# A nanobody at an aromatic patch on D-alanyl-D-alanine carboxypeptidase

A phenylalanine on a loop of the target, a D-alanyl-D-alanine carboxypeptidase from Flavobacteriales, lies against several side chains of the starting nanobody. Other aromatic rings and scattered charges surround it. All structures and binding effects described here are computed rather than measured.

Target sequence: MRVCAIIFFFIITTLGHSQYTKEELLGRFDPETHSDFVRIKTEYANHPNHYLRKEVAEAFYKMAQAAQRDGITLTIVSSTRNYARQKTIWENKYHKFAGTPFDRVHRILQYSSMPGTSRHHWGTDFDLNSVDPEYFNTPAGQRVYKWLRENAWKYGFFQPYTSFDDTRSSGYFEEKWHWSYKPLADLFLWAYRLMVSYDDIYGFSGAEIAKSLNVIDNYVLSILPEER

Starting nanobody: QVQLQESGGGLVQAGGSLRLSCAASGTISSNSKMGWYRQAPGKEREFVATIYRGGRTIYADSVKGRFTISRDNAKNTVYLQMNSLKPEDTAVYYCAVIRPPRSRFQDVYYYWGQGTQVTVSS

Numbering is sequential along each chain, with no antibody scheme. The phenylalanine is target Phe173. Each step swaps binder residues in the parent sequence, the best design so far.

## Step 1. Positions 30, 100 and 104

If Ser30Tyr + Pro100Val + Arg104Phe is introduced, predicted binding weakens sharply. In the parent's CDR3, Pro100 rests on target Phe173 and Arg104 on target Asp132, while Ser30 in CDR1 is peripheral. The variant has no reliable pose, and no single swap can be blamed.

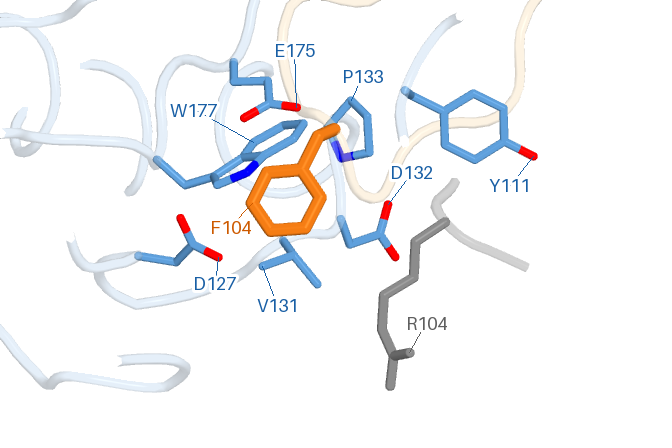
Arg104Phe near target Val131 and Asp132, with the variant laid onto the earlier pose (old side chain gray, new orange, target blue). Each close-up shows one of several predicted models, with close polar atoms joined by dashes; some don't hold up in repeat predictions, and the text doesn't count them.

## Step 2. Position 103

Should the binder carry Ser103Asn, its predicted affinity holds steady. This CDR3 serine only grazes target Asp132, Pro133 and Glu134, and asparagine makes no lasting contact. The position seems to contribute little, and the parent stays.

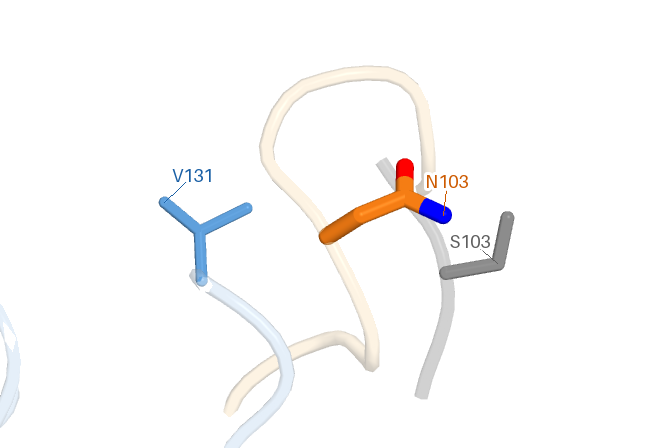
Ser103Asn beside target Val131, with the old binder laid onto the new pose.

## Step 3. Positions 30, 104 and 107

Assessed with Ser30Ala + Arg104His + Asp107Asn, the binder is predicted to underperform the parent. Neutral asparagine cannot keep the salt bridge from CDR3 Asp107 to target Arg107. That is a plausible cost, but Arg104's packing on target Asp132 is also at stake, and the pose is uncertain.

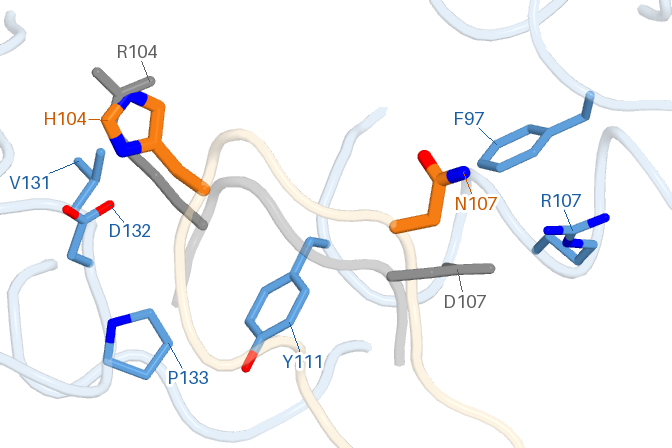
Arg104His and Asp107Asn near target Arg107 and Asp132.

## Step 4. Position 99

The binder with Arg99Ala is a comparable predicted hit to the parent. Both side chains merely brush target Phe173, suggesting that this CDR3 position needs neither length nor charge. The swap is not adopted here.

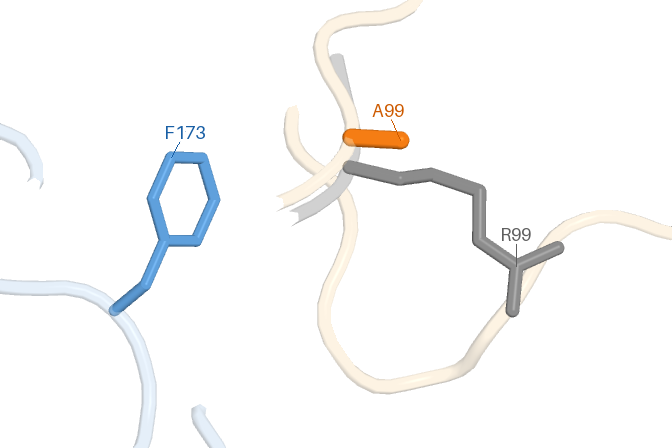
Arg99Ala beside target Phe173.

## Step 5. Position 31

If Asn31Tyr is introduced, binding is predicted to weaken. Asn31 in CDR1 lies against target Glu174 and hydrogen-bonds to its backbone. A bulky ring probably cannot reproduce that short polar contact, though the variant cannot be placed with confidence.

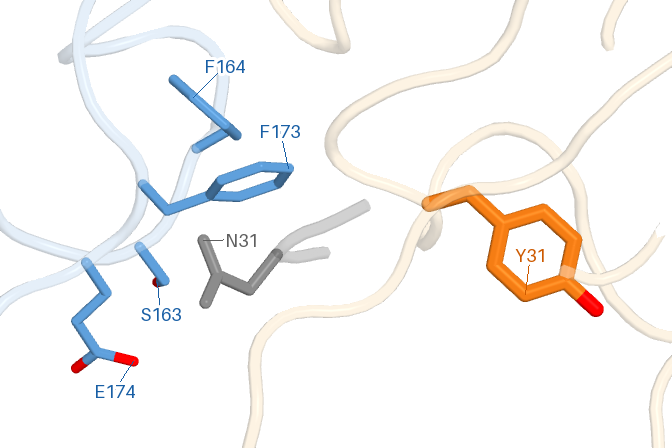
Asn31Tyr near target Phe173 and Glu174, with the variant laid onto the earlier pose.

## Step 6. Positions 30 to 32

Should the binder carry Ser30Asn + Asn31Ser + Ser32Ala, its predicted affinity falls. Both original serines only skim target Phe164, so suspicion rests on losing Asn31's bond to target Glu174. With three swaps and no dependable pose, that remains an inference.

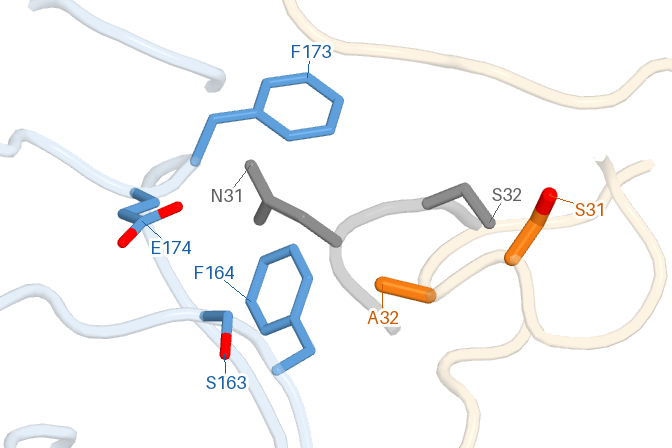
Asn31Ser and Ser32Ala near target Phe164 and Glu174, with the variant laid onto the earlier pose.

## Step 7. Position 104

With Arg104Leu, the binder is predicted to outperform the parent, and replaces it. Arginine packs on target Asp132 and bonds to it through the binder's backbone. Leucine instead packs on target Val131, its backbone bonding to target Lys93, while binder Pro100 gains target Pro133. A branched hydrocarbon plausibly suits these nonpolar neighbors. Phenylalanine and histidine came only with other swaps, so their fit is unresolved.

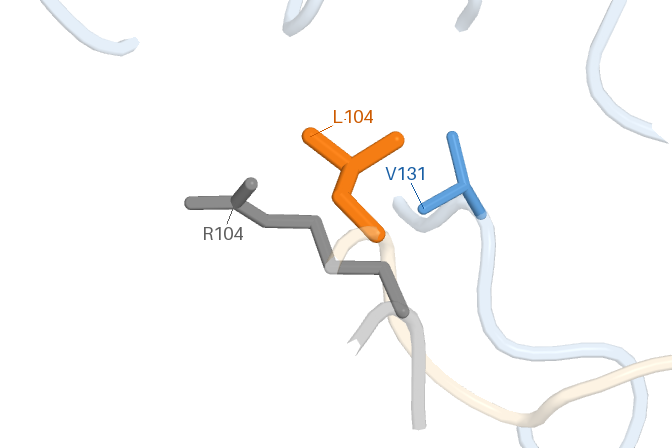
Arg104Leu beside target Val131, with the old binder laid onto the new pose.

## Step 8. Position 102

The binder with Arg102Pro is a far weaker predicted hit. In the current parent, this CDR3 arginine lies across target Asp132 and Glu134, forming a salt bridge with the former. Proline removes both the charge and the backbone NH and restricts the loop. Any of these could matter, as no convincing pose emerges.

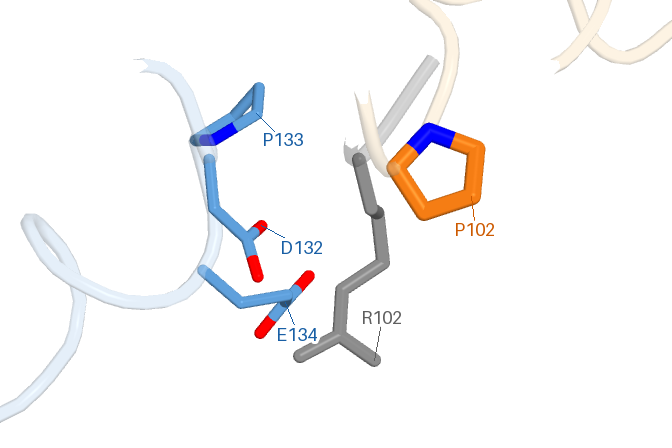
Arg102Pro near target Asp132, Pro133 and Glu134.

## Step 9. Positions 54 and 106

If Gly54Tyr + Gln106Ile is introduced, predicted binding drops steeply. Gly54 in CDR2 just reaches target Phe164, and Gln106 in CDR3 grazes target Lys93 and Tyr111. These faint contacts do not explain the loss. Crowding by tyrosine is conceivable, but the pose is unresolved.

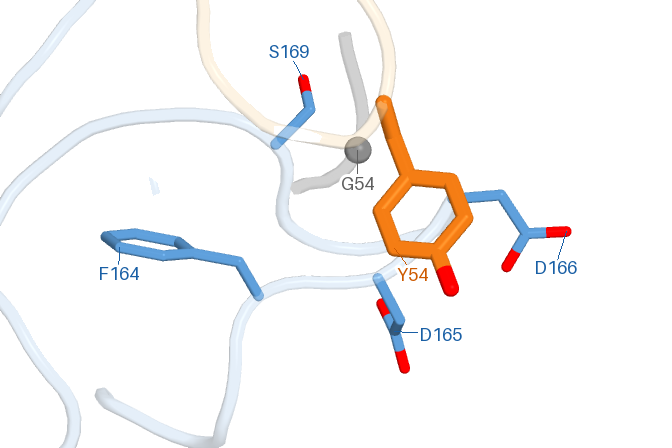
Gly54Tyr near target Phe164, Asp165 and Ser169.

## Step 10. Positions 33 and 57

Should the binder carry Lys33Leu + Thr57Ala, its predicted affinity rises greatly, and both swaps enter the parent. Lys33 in CDR1 hydrogen-bonds to target Gln110 and packs between target Phe164 and Phe173, whereas leucine touches all three lightly. Position 57 in CDR2 makes no steady contact either way. Framework Asp61 and Lys64 gain hydrogen bonds to target Ser212. Removing a charge from aromatic surroundings may help, though neither swap is tested alone.

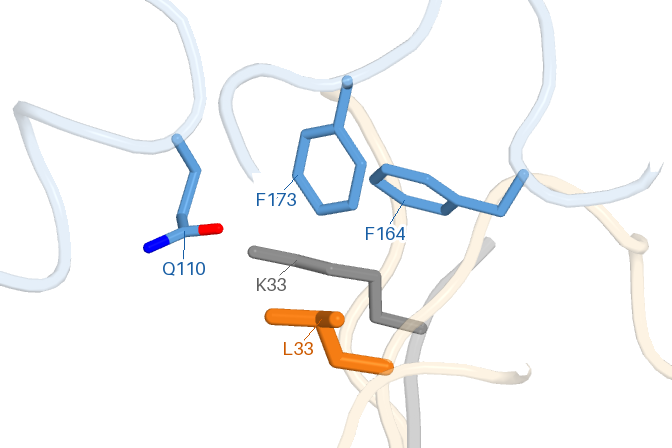
Lys33Leu among target Gln110, Phe164 and Phe173.

## Step 11. Positions 52, 100 and 103

Assessed with Tyr52Arg + Pro100Thr + Ser103Glu, the binder falls far behind the parent in prediction. Tyr52 in CDR2 covers target Phe164, Ser169 and Ser170 and bonds to the backbone of target Gly171, while Pro100 sits on target Phe173. Losing these rings seems costlier than changing peripheral Ser103, but there is no trustworthy pose to check.

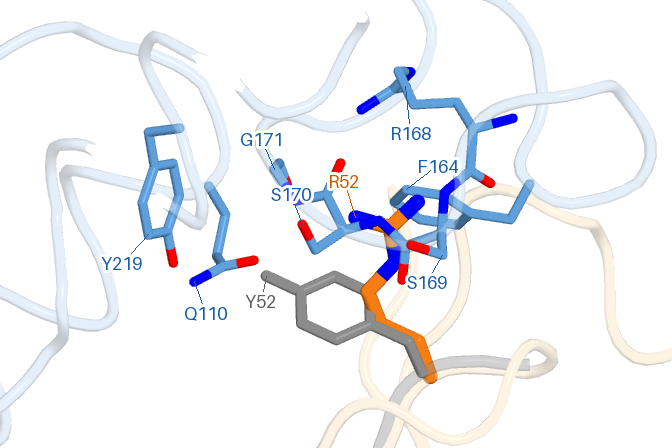
Tyr52Arg near target Phe164, Ser169 and Gly171, with the variant laid onto the earlier pose.

## Step 12. Positions 56, 99 and 106

The binder with Arg56Lys + Arg99Ala + Gln106Arg is a stronger predicted hit and becomes the parent. Lys56 in CDR2 preserves arginine's contacts with target Ser170 and Asn218, and position 99 remains marginal. Arg106 keeps glutamine's backbone bond to target Tyr111 and adds packing on that ring and target Val131. Its long side chain is the likeliest contributor, although the swaps arrive together and binder Asn31 also shifts its backbone partner from target Glu174 to Phe164.

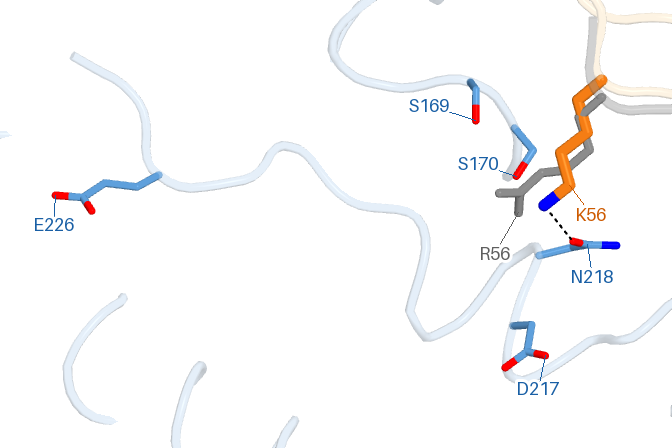
Arg56Lys near target Ser170 and Asn218.

## Step 13. Positions 33 and 59

If Leu33Asp + Tyr59Phe is introduced, binding is expected to weaken greatly. Leu33 now packs on target Phe173, but aspartate only brushes target His106 and Gln110. Position 59 in CDR2 loses a faint touch on target Phe102, and framework Phe47 loses target His106 and Asp103. As with lysine, a charge at 33 may be unwelcome, though the second swap clouds the comparison.

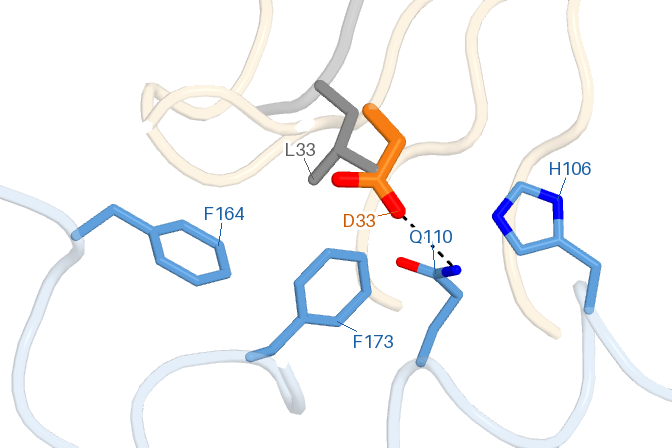
Leu33Asp among target His106, Gln110 and Phe173.

## Step 14. Positions 31, 32 and 98

Should the binder carry Asn31Ser + Ser32Asp + Ile98Met, its predicted affinity falls sharply. Serine loses Asn31's hydrogen bonds to target Phe164 and Glu174, and Asp32 finds no partner. Met98 in CDR3 keeps isoleucine's packing on target Phe173 and adds target His106 and Gln110, yet the combination still suffers. The lost asparagine is again a suspect.

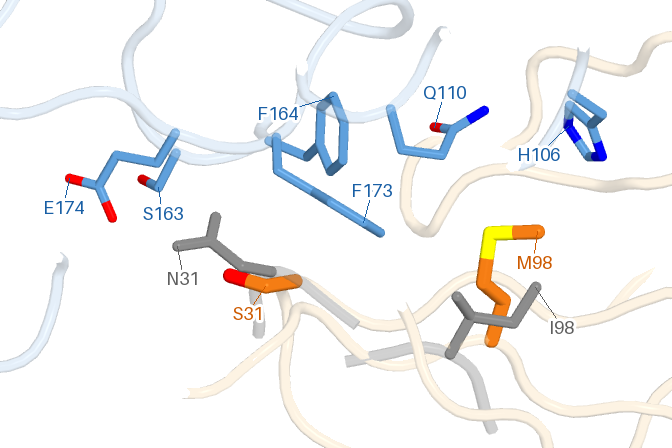
Asn31Ser and Ile98Met near target His106, Phe164, Phe173 and Glu174.

## Step 15. Positions 52 and 108

With Tyr52Arg + Val108Ala, the binder is predicted to underperform the parent by a wide margin. Arg52 still meets target Phe164 and Ser169 but bonds to the backbone of target Asp165 instead of Gly171. In CDR3, Ala108 keeps target Gln110 and Phe173 but loses valine's packing on target Tyr111. The whole pose shifts, suggesting that one or both original residues set the binder's orientation.

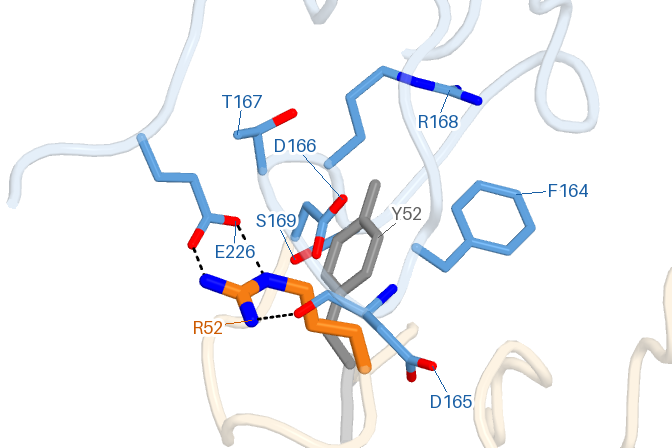
Tyr52Arg near target Phe164, Asp165 and Ser169, with the old binder laid onto the new pose.

## Step 16. Position 105

The binder with Phe105Pro is a stronger predicted hit, and the swap is kept. Phenylalanine scarcely reaches target Lys96, and proline has no steady partner, so the benefit appears indirect. Binder Arg102 regains a backbone-to-backbone bond with target Glu134, and framework Glu44 packs on target Gly99 and Thr100. Proline may hold CDR3 in a favorable shape.

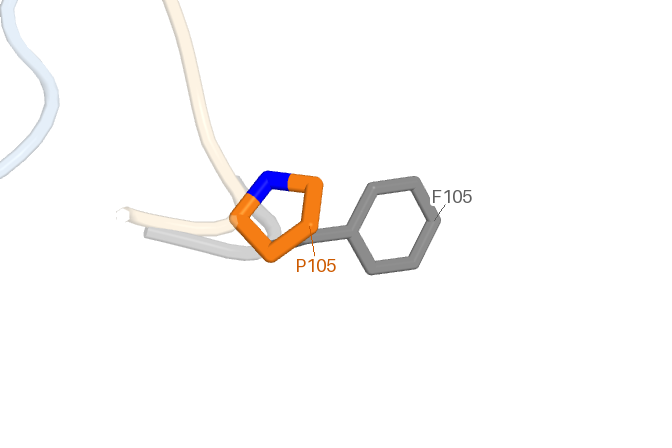
Phe105Pro, with no target residue close enough to be drawn.

## Step 17. Position 107

If Asp107Val is introduced, predicted binding weakens. Aspartate packs on target Phe97 and pairs with target Arg107, whereas valine loses the salt bridge and hardly meets the ring. Together with the asparagine variant of step 3, this suggests that the negative charge matters.

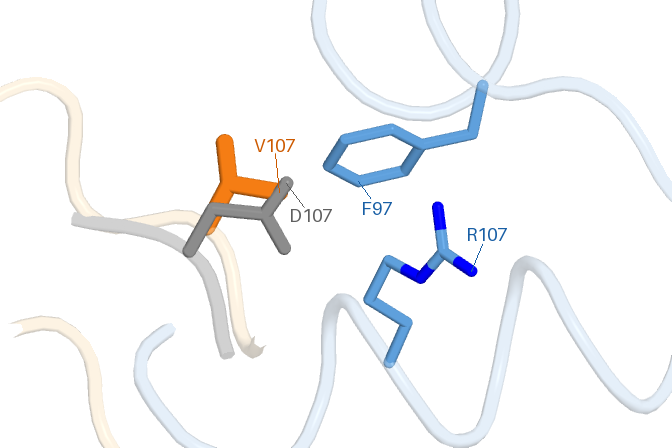
Asp107Val beside target Phe97 and Arg107.

## The resulting design

The best design comes from step 16 and carries Lys33Leu + Arg56Lys + Thr57Ala + Arg99Ala + Arg104Leu + Phe105Pro + Gln106Arg. It is predicted to bind far better than the start, with a confidently modelled interface.

Final sequence: QVQLQESGGGLVQAGGSLRLSCAASGTISSNSLMGWYRQAPGKEREFVATIYRGGKAIYADSVKGRFTISRDNAKNTVYLQMNSLKPEDTAVYYCAVIAPPRSLPRDVYYYWGQGTQVTVSS

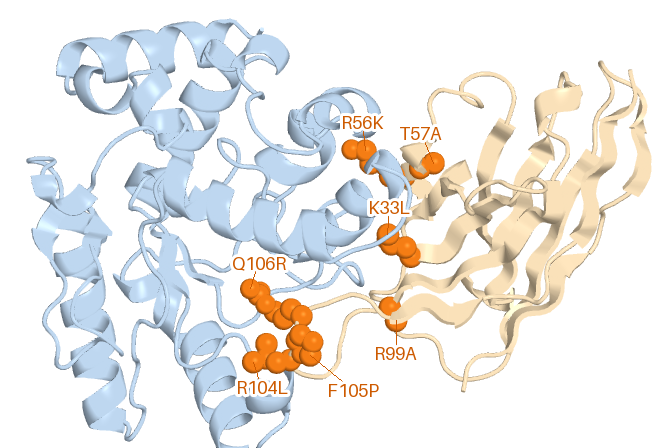
The final complex, with the target pale blue, the binder pale orange and side chains that differ from the start as orange spheres.

## What this target wants

The predictions favor nonpolar cover for target Phe173, supplied by binder Leu33, Pro100 and Val108. Tyr52 lays a ring against target Phe164, and framework Phe47 meets target Phe102 and His106.

Polar contacts flank this core. Binder Asn31 offers a compact amide to target Ser163, Phe164 and Glu174, Asp107 answers target Arg107, and Arg102 bonds through its backbone to target Glu134. Long, basic Arg106 packs on target Tyr111 and Trp177 and pairs with target Glu175, despite the nearby positive charge of target Lys93. Leucine is preferred to arginine at binder position 104, and proline to phenylalanine at 105, while 99 and 103 seem tolerant.

The predictions disfavor tyrosine at 31, proline at 102 and loss of the charge at 107. On evidence from combined swaps only, they also argue against a charge at 33, arginine at 52 and replacing Pro100.